# Fitting a minibinder to a tRNA-modifying enzyme

The starting design is a 92-residue minibinder that lays two strands, their connecting loop and a helix against S-adenosylmethionine tRNA ribosyltransferase from Rhodospirillales. All structures and binding effects here are computed predictions, with no experimental measurements behind them.

Target sequence, possibly one domain of the protein: MTSDPAEKAILSQLAAAGAHKSICPTEAARALAGNPPGDKWRASLSPIRLAAQRLAKAGRIEILRKGKPVALEDARGVIRLRLPISE

Starting binder: QNFIVEFDWWNGNPGYQVWLSFEVPDEDEAELTVTYAVERRGRERSGDLNVKVKKADEEGILEAAYELEDIIEKKIDDLIKELKKEEEEEEN

Predicted structure:
């Protein structure tokens, strides 16, 4: 169980997207910020990035580059998030 | 009217908001403007690059971001260094 709002926002957005679907971190950032008008959601980008790192280290999500999972140490630039595929 | 496509930019700097913004024109243009931006504690720095895309849609824009990622990364790192230097000067 996670009590961290940023982690909850990520997992909630991934659950809404469905298994095998990826999201952009900006979707979780907007949700964490309460879907505000304008660009106020940008302040949530760093918390979302840090939360994604924690979830990836815990095996709760995968980080994708160019459609492929990458190790946390190789995550950079534009990435997407996805629930792990366990097959 | 143009619209904006934005991506989070993954980096190793806690507390720094970093993103890309592509301005997508209404017409089929092969050259777009990407803005790379960094924000920390209310201070924002940004710059622009012109980028060529095969299609002005999400896939084409993402492909262009990956093609330019090394250049964009270097420019973003420079902006972060500027903000870090300013923060250090204020603490002294």
């Amino acid at each position: 169980m996670t009590s961290d709002p940023a982690e909850k926002a990520i997992l909630s957005q991934l659950a809404a997207a469905g298994a095998h679907k990826s999201i952009c971190p900006t979707e979780a950032a907007r949700a964490l910020a309460g879907n505000p008008p304008g660009d106020k959601w940008r302040a949530s980008l760093s918390p979302i990035r840090l939360a994604a790192q924690r979830l990836a280290k815990a095996g709760r999500i995968e980080i994708l580059r160019k459609g492929k999972p990458v190790a946390l140490e190789d995550a950079r630039g534009v990435i997407r998030l996805r629930l792990p595929i366990s097959e | 009217q143009n619209f904006i496509v934005e991506f989070d930019w993954w980096n190793g700097n806690p507390g720094y908001q970093v993103w890309l913004s592509f301005e997508v024109p209404d017409e089929d243009e092969a050259e777009l403007t990407v803005t790379y931006a960094v924000e920390r504690r209310g201070r924002e720095r940004s710059g622009d690059l012109n980028v060529k895309v095969k299609k002005a849609d999400e896939e084409g824009i993402l492909e262009a971001a990956y093609e330019l990622e090394d250049i964009i990364e270097k420019k973003i790192d420079d902006l972060i260094k500027e903000l870090k230097k300013e923060e250090e000067e204020e603490e002294n």

The binder's first strand runs past target Pro25 and Val78, and its loop settles Trp10 among target Ala52, Ile63 and Ile79. The second strand covers target Leu45, while glutamates on the helix pair with target arginines. Each candidate is compared with the parent sequence, the best design so far.

## The strands and their loop

Problem: Binder Tyr16 hydrogen-bonds through its backbone to target Arg49, and binder Gln17 meets target Ala43, Leu45 and Ser46. What do Y16F and Q17A do together?

Solution: Predicted binding is essentially unchanged, and the parent sequence stays. Phe16 keeps the backbone bond, which needs no hydroxyl, while Ala17 only grazes target Arg42.

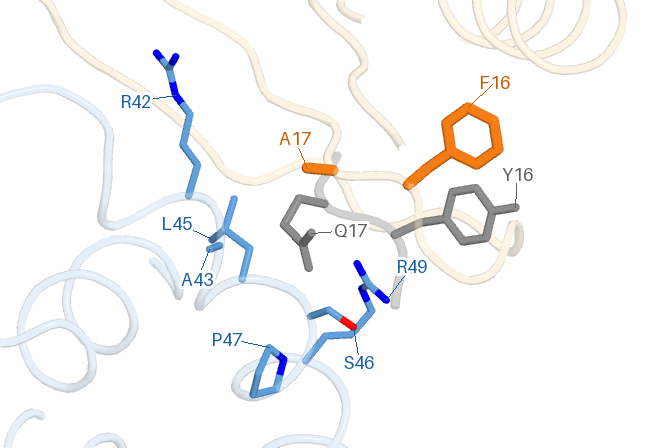
Y16F and Q17A near target Leu45, Ser46 and Arg49, with old side chains gray, new ones orange and target residues blue. These views use one predicted model apiece and draw its polar contacts as dashes; the discussion ignores those that don't recur across predictions.

Problem: Binder Trp9 rests against target Gly77 and Val78. How does the smaller ring of W9Y fare?

Solution: The modelled interaction gets stronger, and W9Y is kept. Tyr9 touches only Gly77, but binder Asp8 and Gln17 gain polar contacts with target Arg49, so the benefit may be indirect.

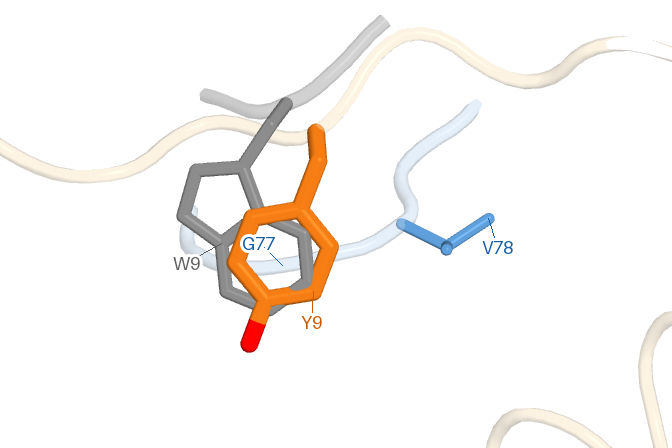
W9Y beside target Gly77 and Val78.

Problem: Binder Glu6 forms salt bridges with target Arg30 and Arg42, while Leu62 on the binder's helix brushes target Val78 and Arg80. What follows from E6D with L62A?

Solution: The calculation disfavors the pair, which is dropped. Asp6 keeps Arg30 and meets target Trp41 but loses Arg42, and Ala62 makes no lasting contact. Either substitution could be responsible.

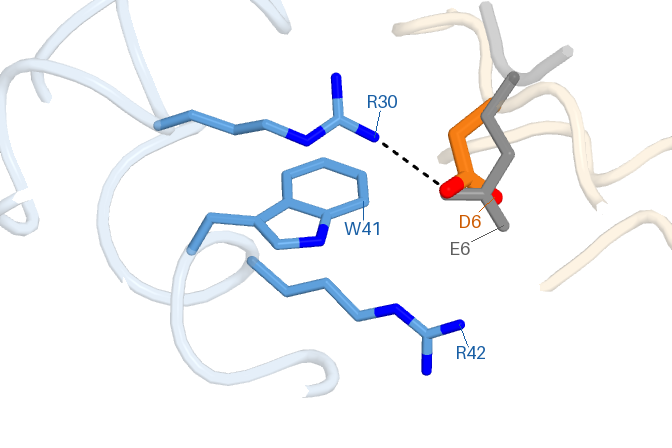
E6D among target Arg30, Trp41 and Arg42.

Problem: Binder Trp10 fills a pocket whose lining includes target Arg49, Ala52, Gln53, Ile63 and Ile79. What happens with W10M?

Solution: Predicted binding is reduced, so tryptophan stays. Methionine retains the backbone bond to target Gly77 but lies against only target Ala75, Arg76 and Ile79. Its slender chain probably cannot fill the space of a broad indole ring.

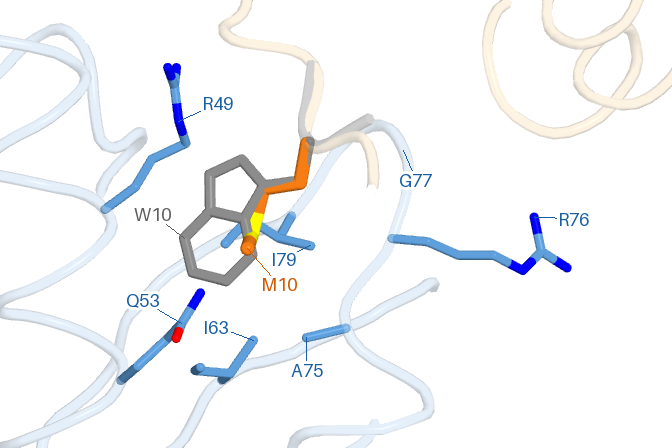
W10M with target Arg49, Gln53, Ile63 and Ile79.

## Along the first strand

Problem: Binder Asp8 makes a salt bridge with target Arg49, touches target Leu45 and bonds through its backbone to target Thr26. What is the effect of D8Y?

Solution: The predicted effect is positive, and D8Y joins the parent sequence. Tyr8 lies against target Pro25, Leu45 and Arg49 and hydrogen-bonds to that arginine. Covering nonpolar surface while keeping a polar link plausibly outweighs the lost charge pair.

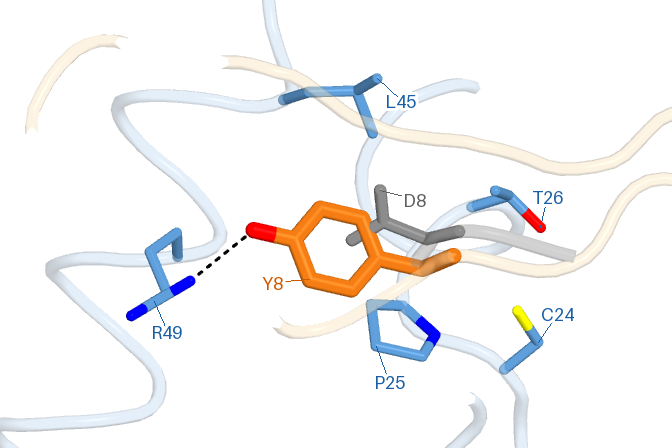
D8Y near target Pro25, Leu45 and Arg49.

Problem: Binder Tyr8 holds that patch, and binder Tyr66 touches target Lys66 and Val78, hydrogen-bonding to both backbones. How do Y8M and Y66W compare?

Solution: The modelled interaction gets weaker, and both tyrosines remain. Met8 reaches target Pro25, Leu45 and Ile48 but not Arg49, while Trp66 loses the bond to Lys66. This candidate cannot separate the two effects.

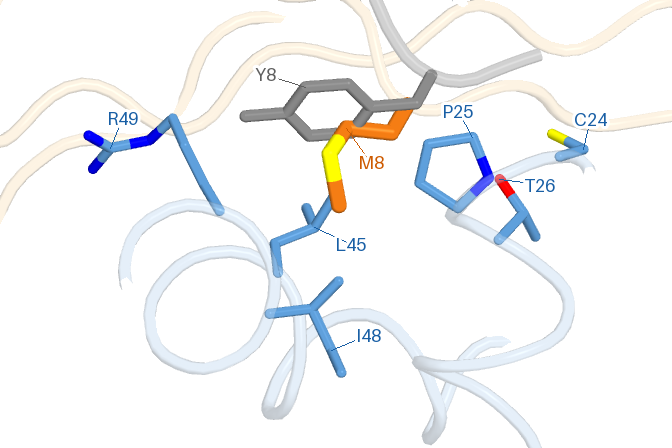
Y8M with target Pro25, Leu45, Ile48 and Arg49.

Problem: Binder Phe7 leans on target Val78, and binder Ser21 skims target Arg42. What comes of F7Y plus S21D?

Solution: Predicted binding is reduced, so neither is adopted. Tyr7 still meets Val78, and Asp21 forms no salt bridge with Arg42. Hydrogen bonds from binder Glu6 to target Thr26 and binder Tyr8 to target Arg49 disappear, perhaps reflecting a shifted strand.

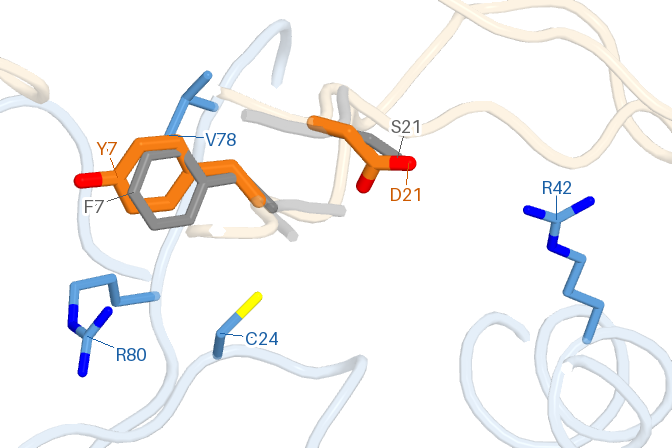
F7Y and S21D with target Arg42, Val78 and Arg80.

Problem: Binder Glu6 now contacts target Thr26 and Trp41 as well as Arg30 and Arg42. What does E6D do alone?

Solution: The calculation favors it, and it is carried forward. Asp6 gives up Arg42 but keeps the Arg30 salt bridge and nestles against Thr26, while binder Trp19 gains target Trp41 and Leu45. The shorter acid may allow a closer fit. L62A becomes the likelier cause of the earlier setback, although the parent sequence has since changed.

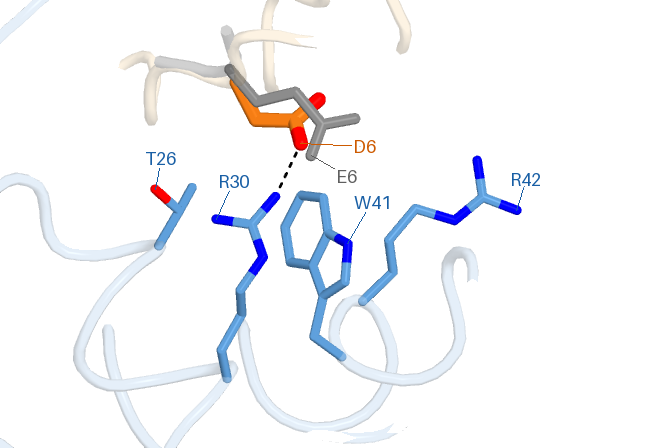
E6D beside target Thr26, Arg30, Trp41 and Arg42.

Problem: Binder Tyr8 covers target Pro25 and Leu45 and hydrogen-bonds to target Arg49. What if Y8F removes its hydroxyl?

Solution: The predicted effect is negative, so Tyr8 stays. Phe8 keeps the ring contacts and adds target Ile79, but the hydrogen bond is gone, and binder Trp10 leaves target Ala52. The hydroxyl may help through bonding or by positioning its neighbors.

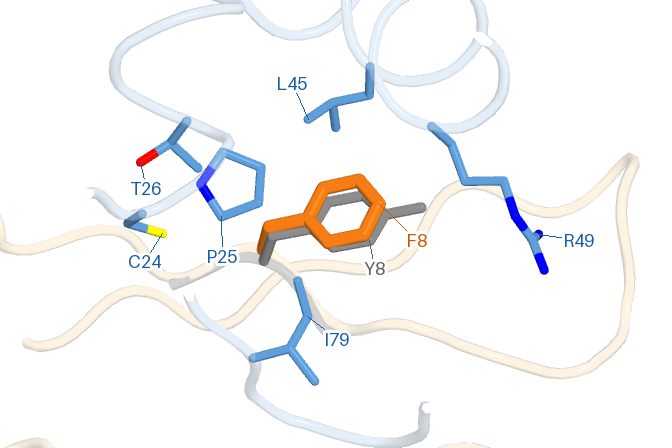
Y8F among target Pro25, Leu45, Arg49 and Ile79.

## The helix and the second strand

Problem: Binder Glu58 pairs with target Arg80 but also sits near the like charge of target Glu27. How does E58D fare?

Solution: Predicted binding is about the same, and Glu58 remains. Asp58 has no steady partner, so losing both an attraction and a repulsion may cancel out.

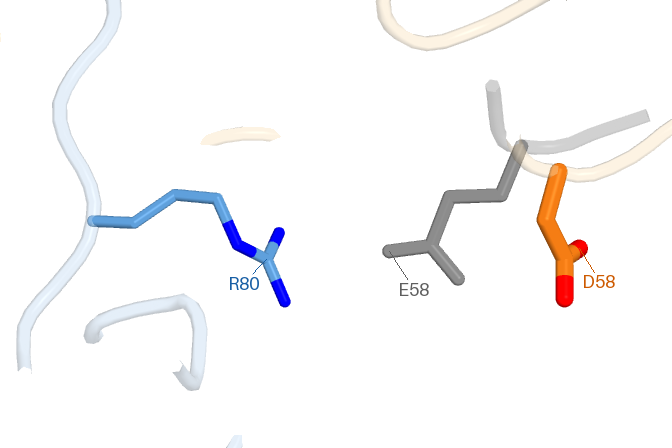
E58D near target Arg80.

Problem: Binder Gln17 lies across target Leu45 and Ser46. What does Q17A do by itself?

Solution: It is disfavored by the calculation and set aside. Ala17 touches only Leu45, and binder Trp19 loses target Trp41. Side-chain reach seems useful in this setting. The earlier neutral result came with Y16F and a different parent sequence, either of which could explain the difference.

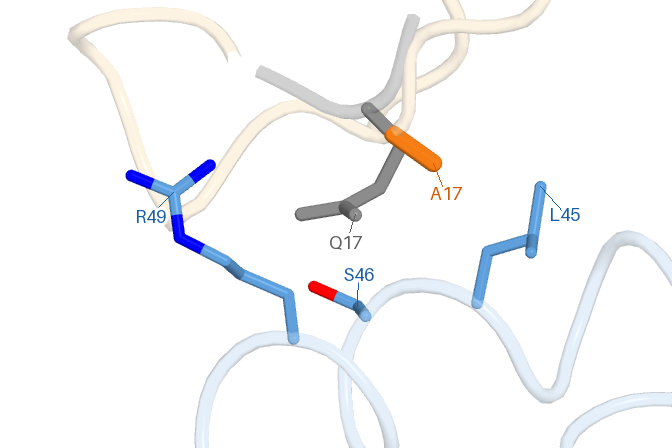
Q17A with target Leu45, Ser46 and Arg49.

Problem: With binder Gln17 still against target Leu45 and Ser46, what does Q17K bring?

Solution: The modelled interaction holds roughly steady, and glutamine stays. Lys17 hydrogen-bonds to the backbone of target Arg42, possibly offsetting lost contacts at binder Trp19 and Glu44.

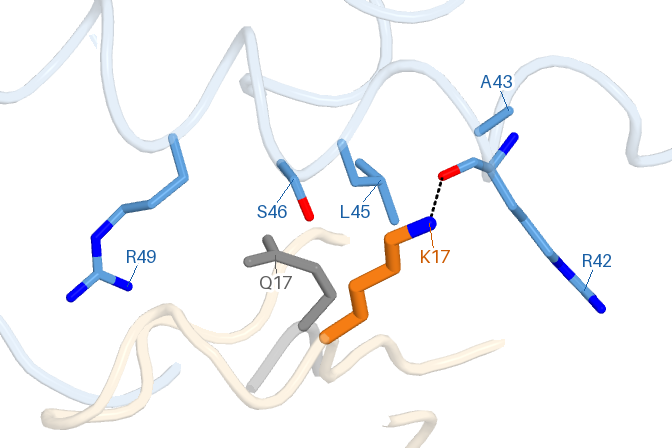
Q17K near target Arg42, Leu45 and Ser46.

## Around the target's Val78 and Arg49

Problem: Binder Phe7 contacts target Val78, and the backbone of binder Asn11 bonds to target Arg49. What happens with F7L and N11V?

Solution: Predicted binding is improved, and both enter the parent sequence. Leu7 and Val11 preserve those contacts. Binder Gly12 adds a backbone bond to Arg49 and binder Pro14 reaches target Leu50, while binder Tyr8 gains target Ile79 but loses its hydrogen bond to Arg49. The loop may sit better, though neither substitution can take sole credit.

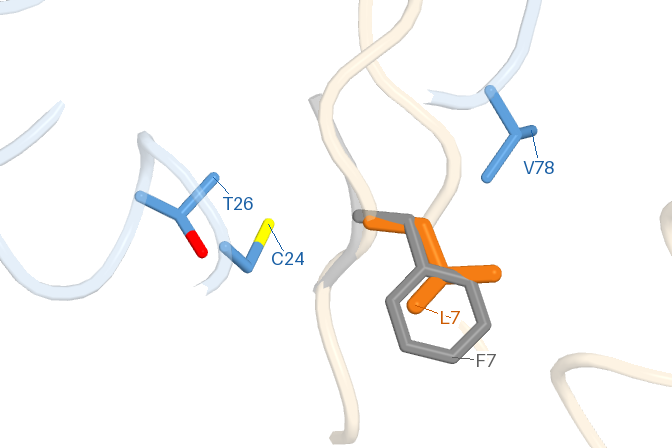
F7L with target Cys24, Thr26 and Val78.

Problem: Binder Tyr66 rests on target Lys66 and Val78 and bonds to their backbones. What is the effect of Y66W alone?

Solution: The calculation has no real preference, so Tyr66 stays. Trp66 covers both residues while bonding only to Val78. This tolerance suggests that Y8M drove the earlier paired loss.

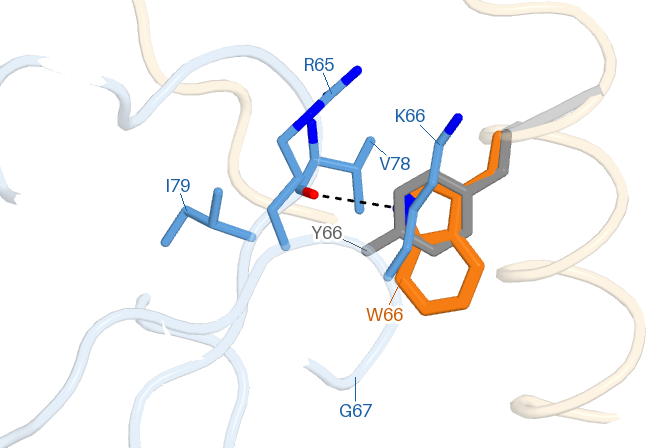
Y66W beside target Arg65, Lys66 and Val78.

Problem: Binder Gly12 offers a backbone hydrogen bond to target Arg49. How does the more rigid G12P compare?

Solution: Predicted binding hardly moves, and glycine is retained. Pro12 only brushes target Arg49 and Arg76, and binder Trp10 loses target Ala52 and Ile63. The contacts do not explain why this costs so little.

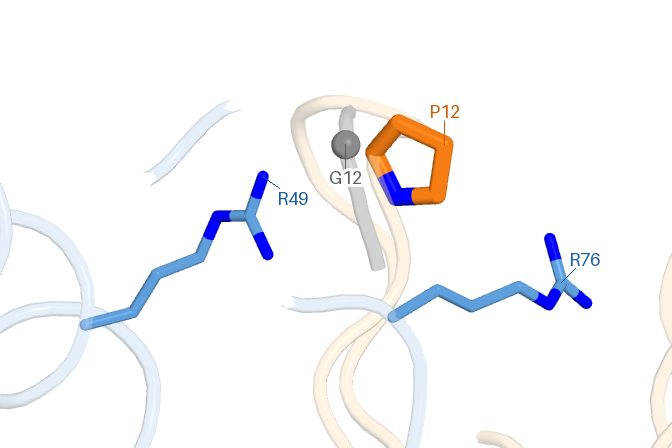
G12P near target Arg49 and Arg76.

Problem: Asp70 on the binder's helix has no steady contact with the target. What does reversing its charge with D70R do?

Solution: The predicted effect is neutral, leaving the parent sequence in place. Arg70 also finds no partner, probably lying too far from the target for its charge to matter much.

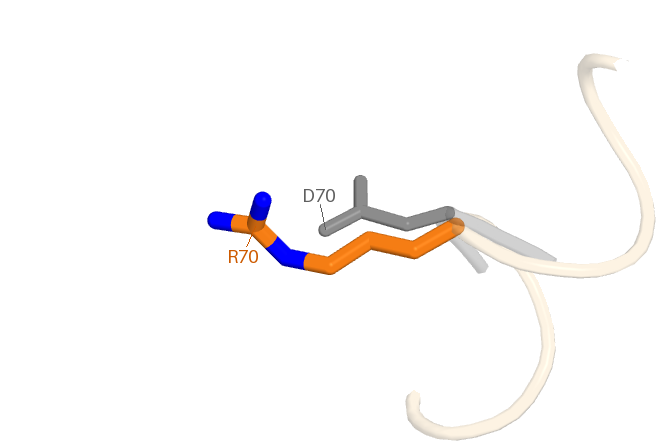
D70R, with no target residue close enough to be drawn.

## What this target wants

The best design carries E6D, F7L, D8Y, W9Y and N11V, and its predicted binding is greatly improved over the start.

Final binder: QNFIVDLYYWVGNPGYQVWLSFEVPDEDEAELTVTYAVERRGRERSGDLNVKVKKADEEGILEAAYELEDIIEKKIDDLIKELKKEEEEEEN

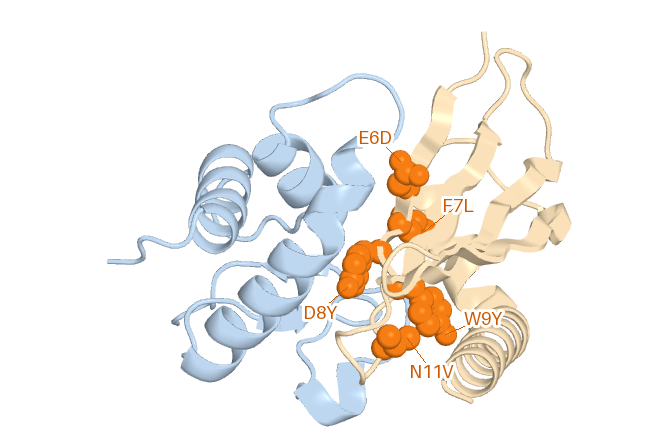
The final complex, with the target pale blue, the binder pale orange and side chains that differ from the start as orange spheres.

The predictions favor an aromatic center: binder Trp10 in the pocket formed by target Ala52, Ile63 and Ile79, binder Tyr8 across target Pro25, Leu45 and Arg49, and Tyr9 between them on the binder. They prefer a short acid at binder position 6, facing target Arg30, and favor binder Leu7 and Val11 as a pair, with the loop backbone bonding to target Arg49.

Around this center, binder Gln17 and Trp19 cover target Leu45, and acidic helix residues meet the target's basic side chains. The models accept lysine at binder position 17, aspartate at 58 and tryptophan at 66, without gain.

The predictions argue against methionine at binder position 10, phenylalanine and probably methionine at 8, and alanine at 17 in the refined interface. L62A and the F7Y and S21D pair also look best avoided, though that evidence comes only from combined substitutions.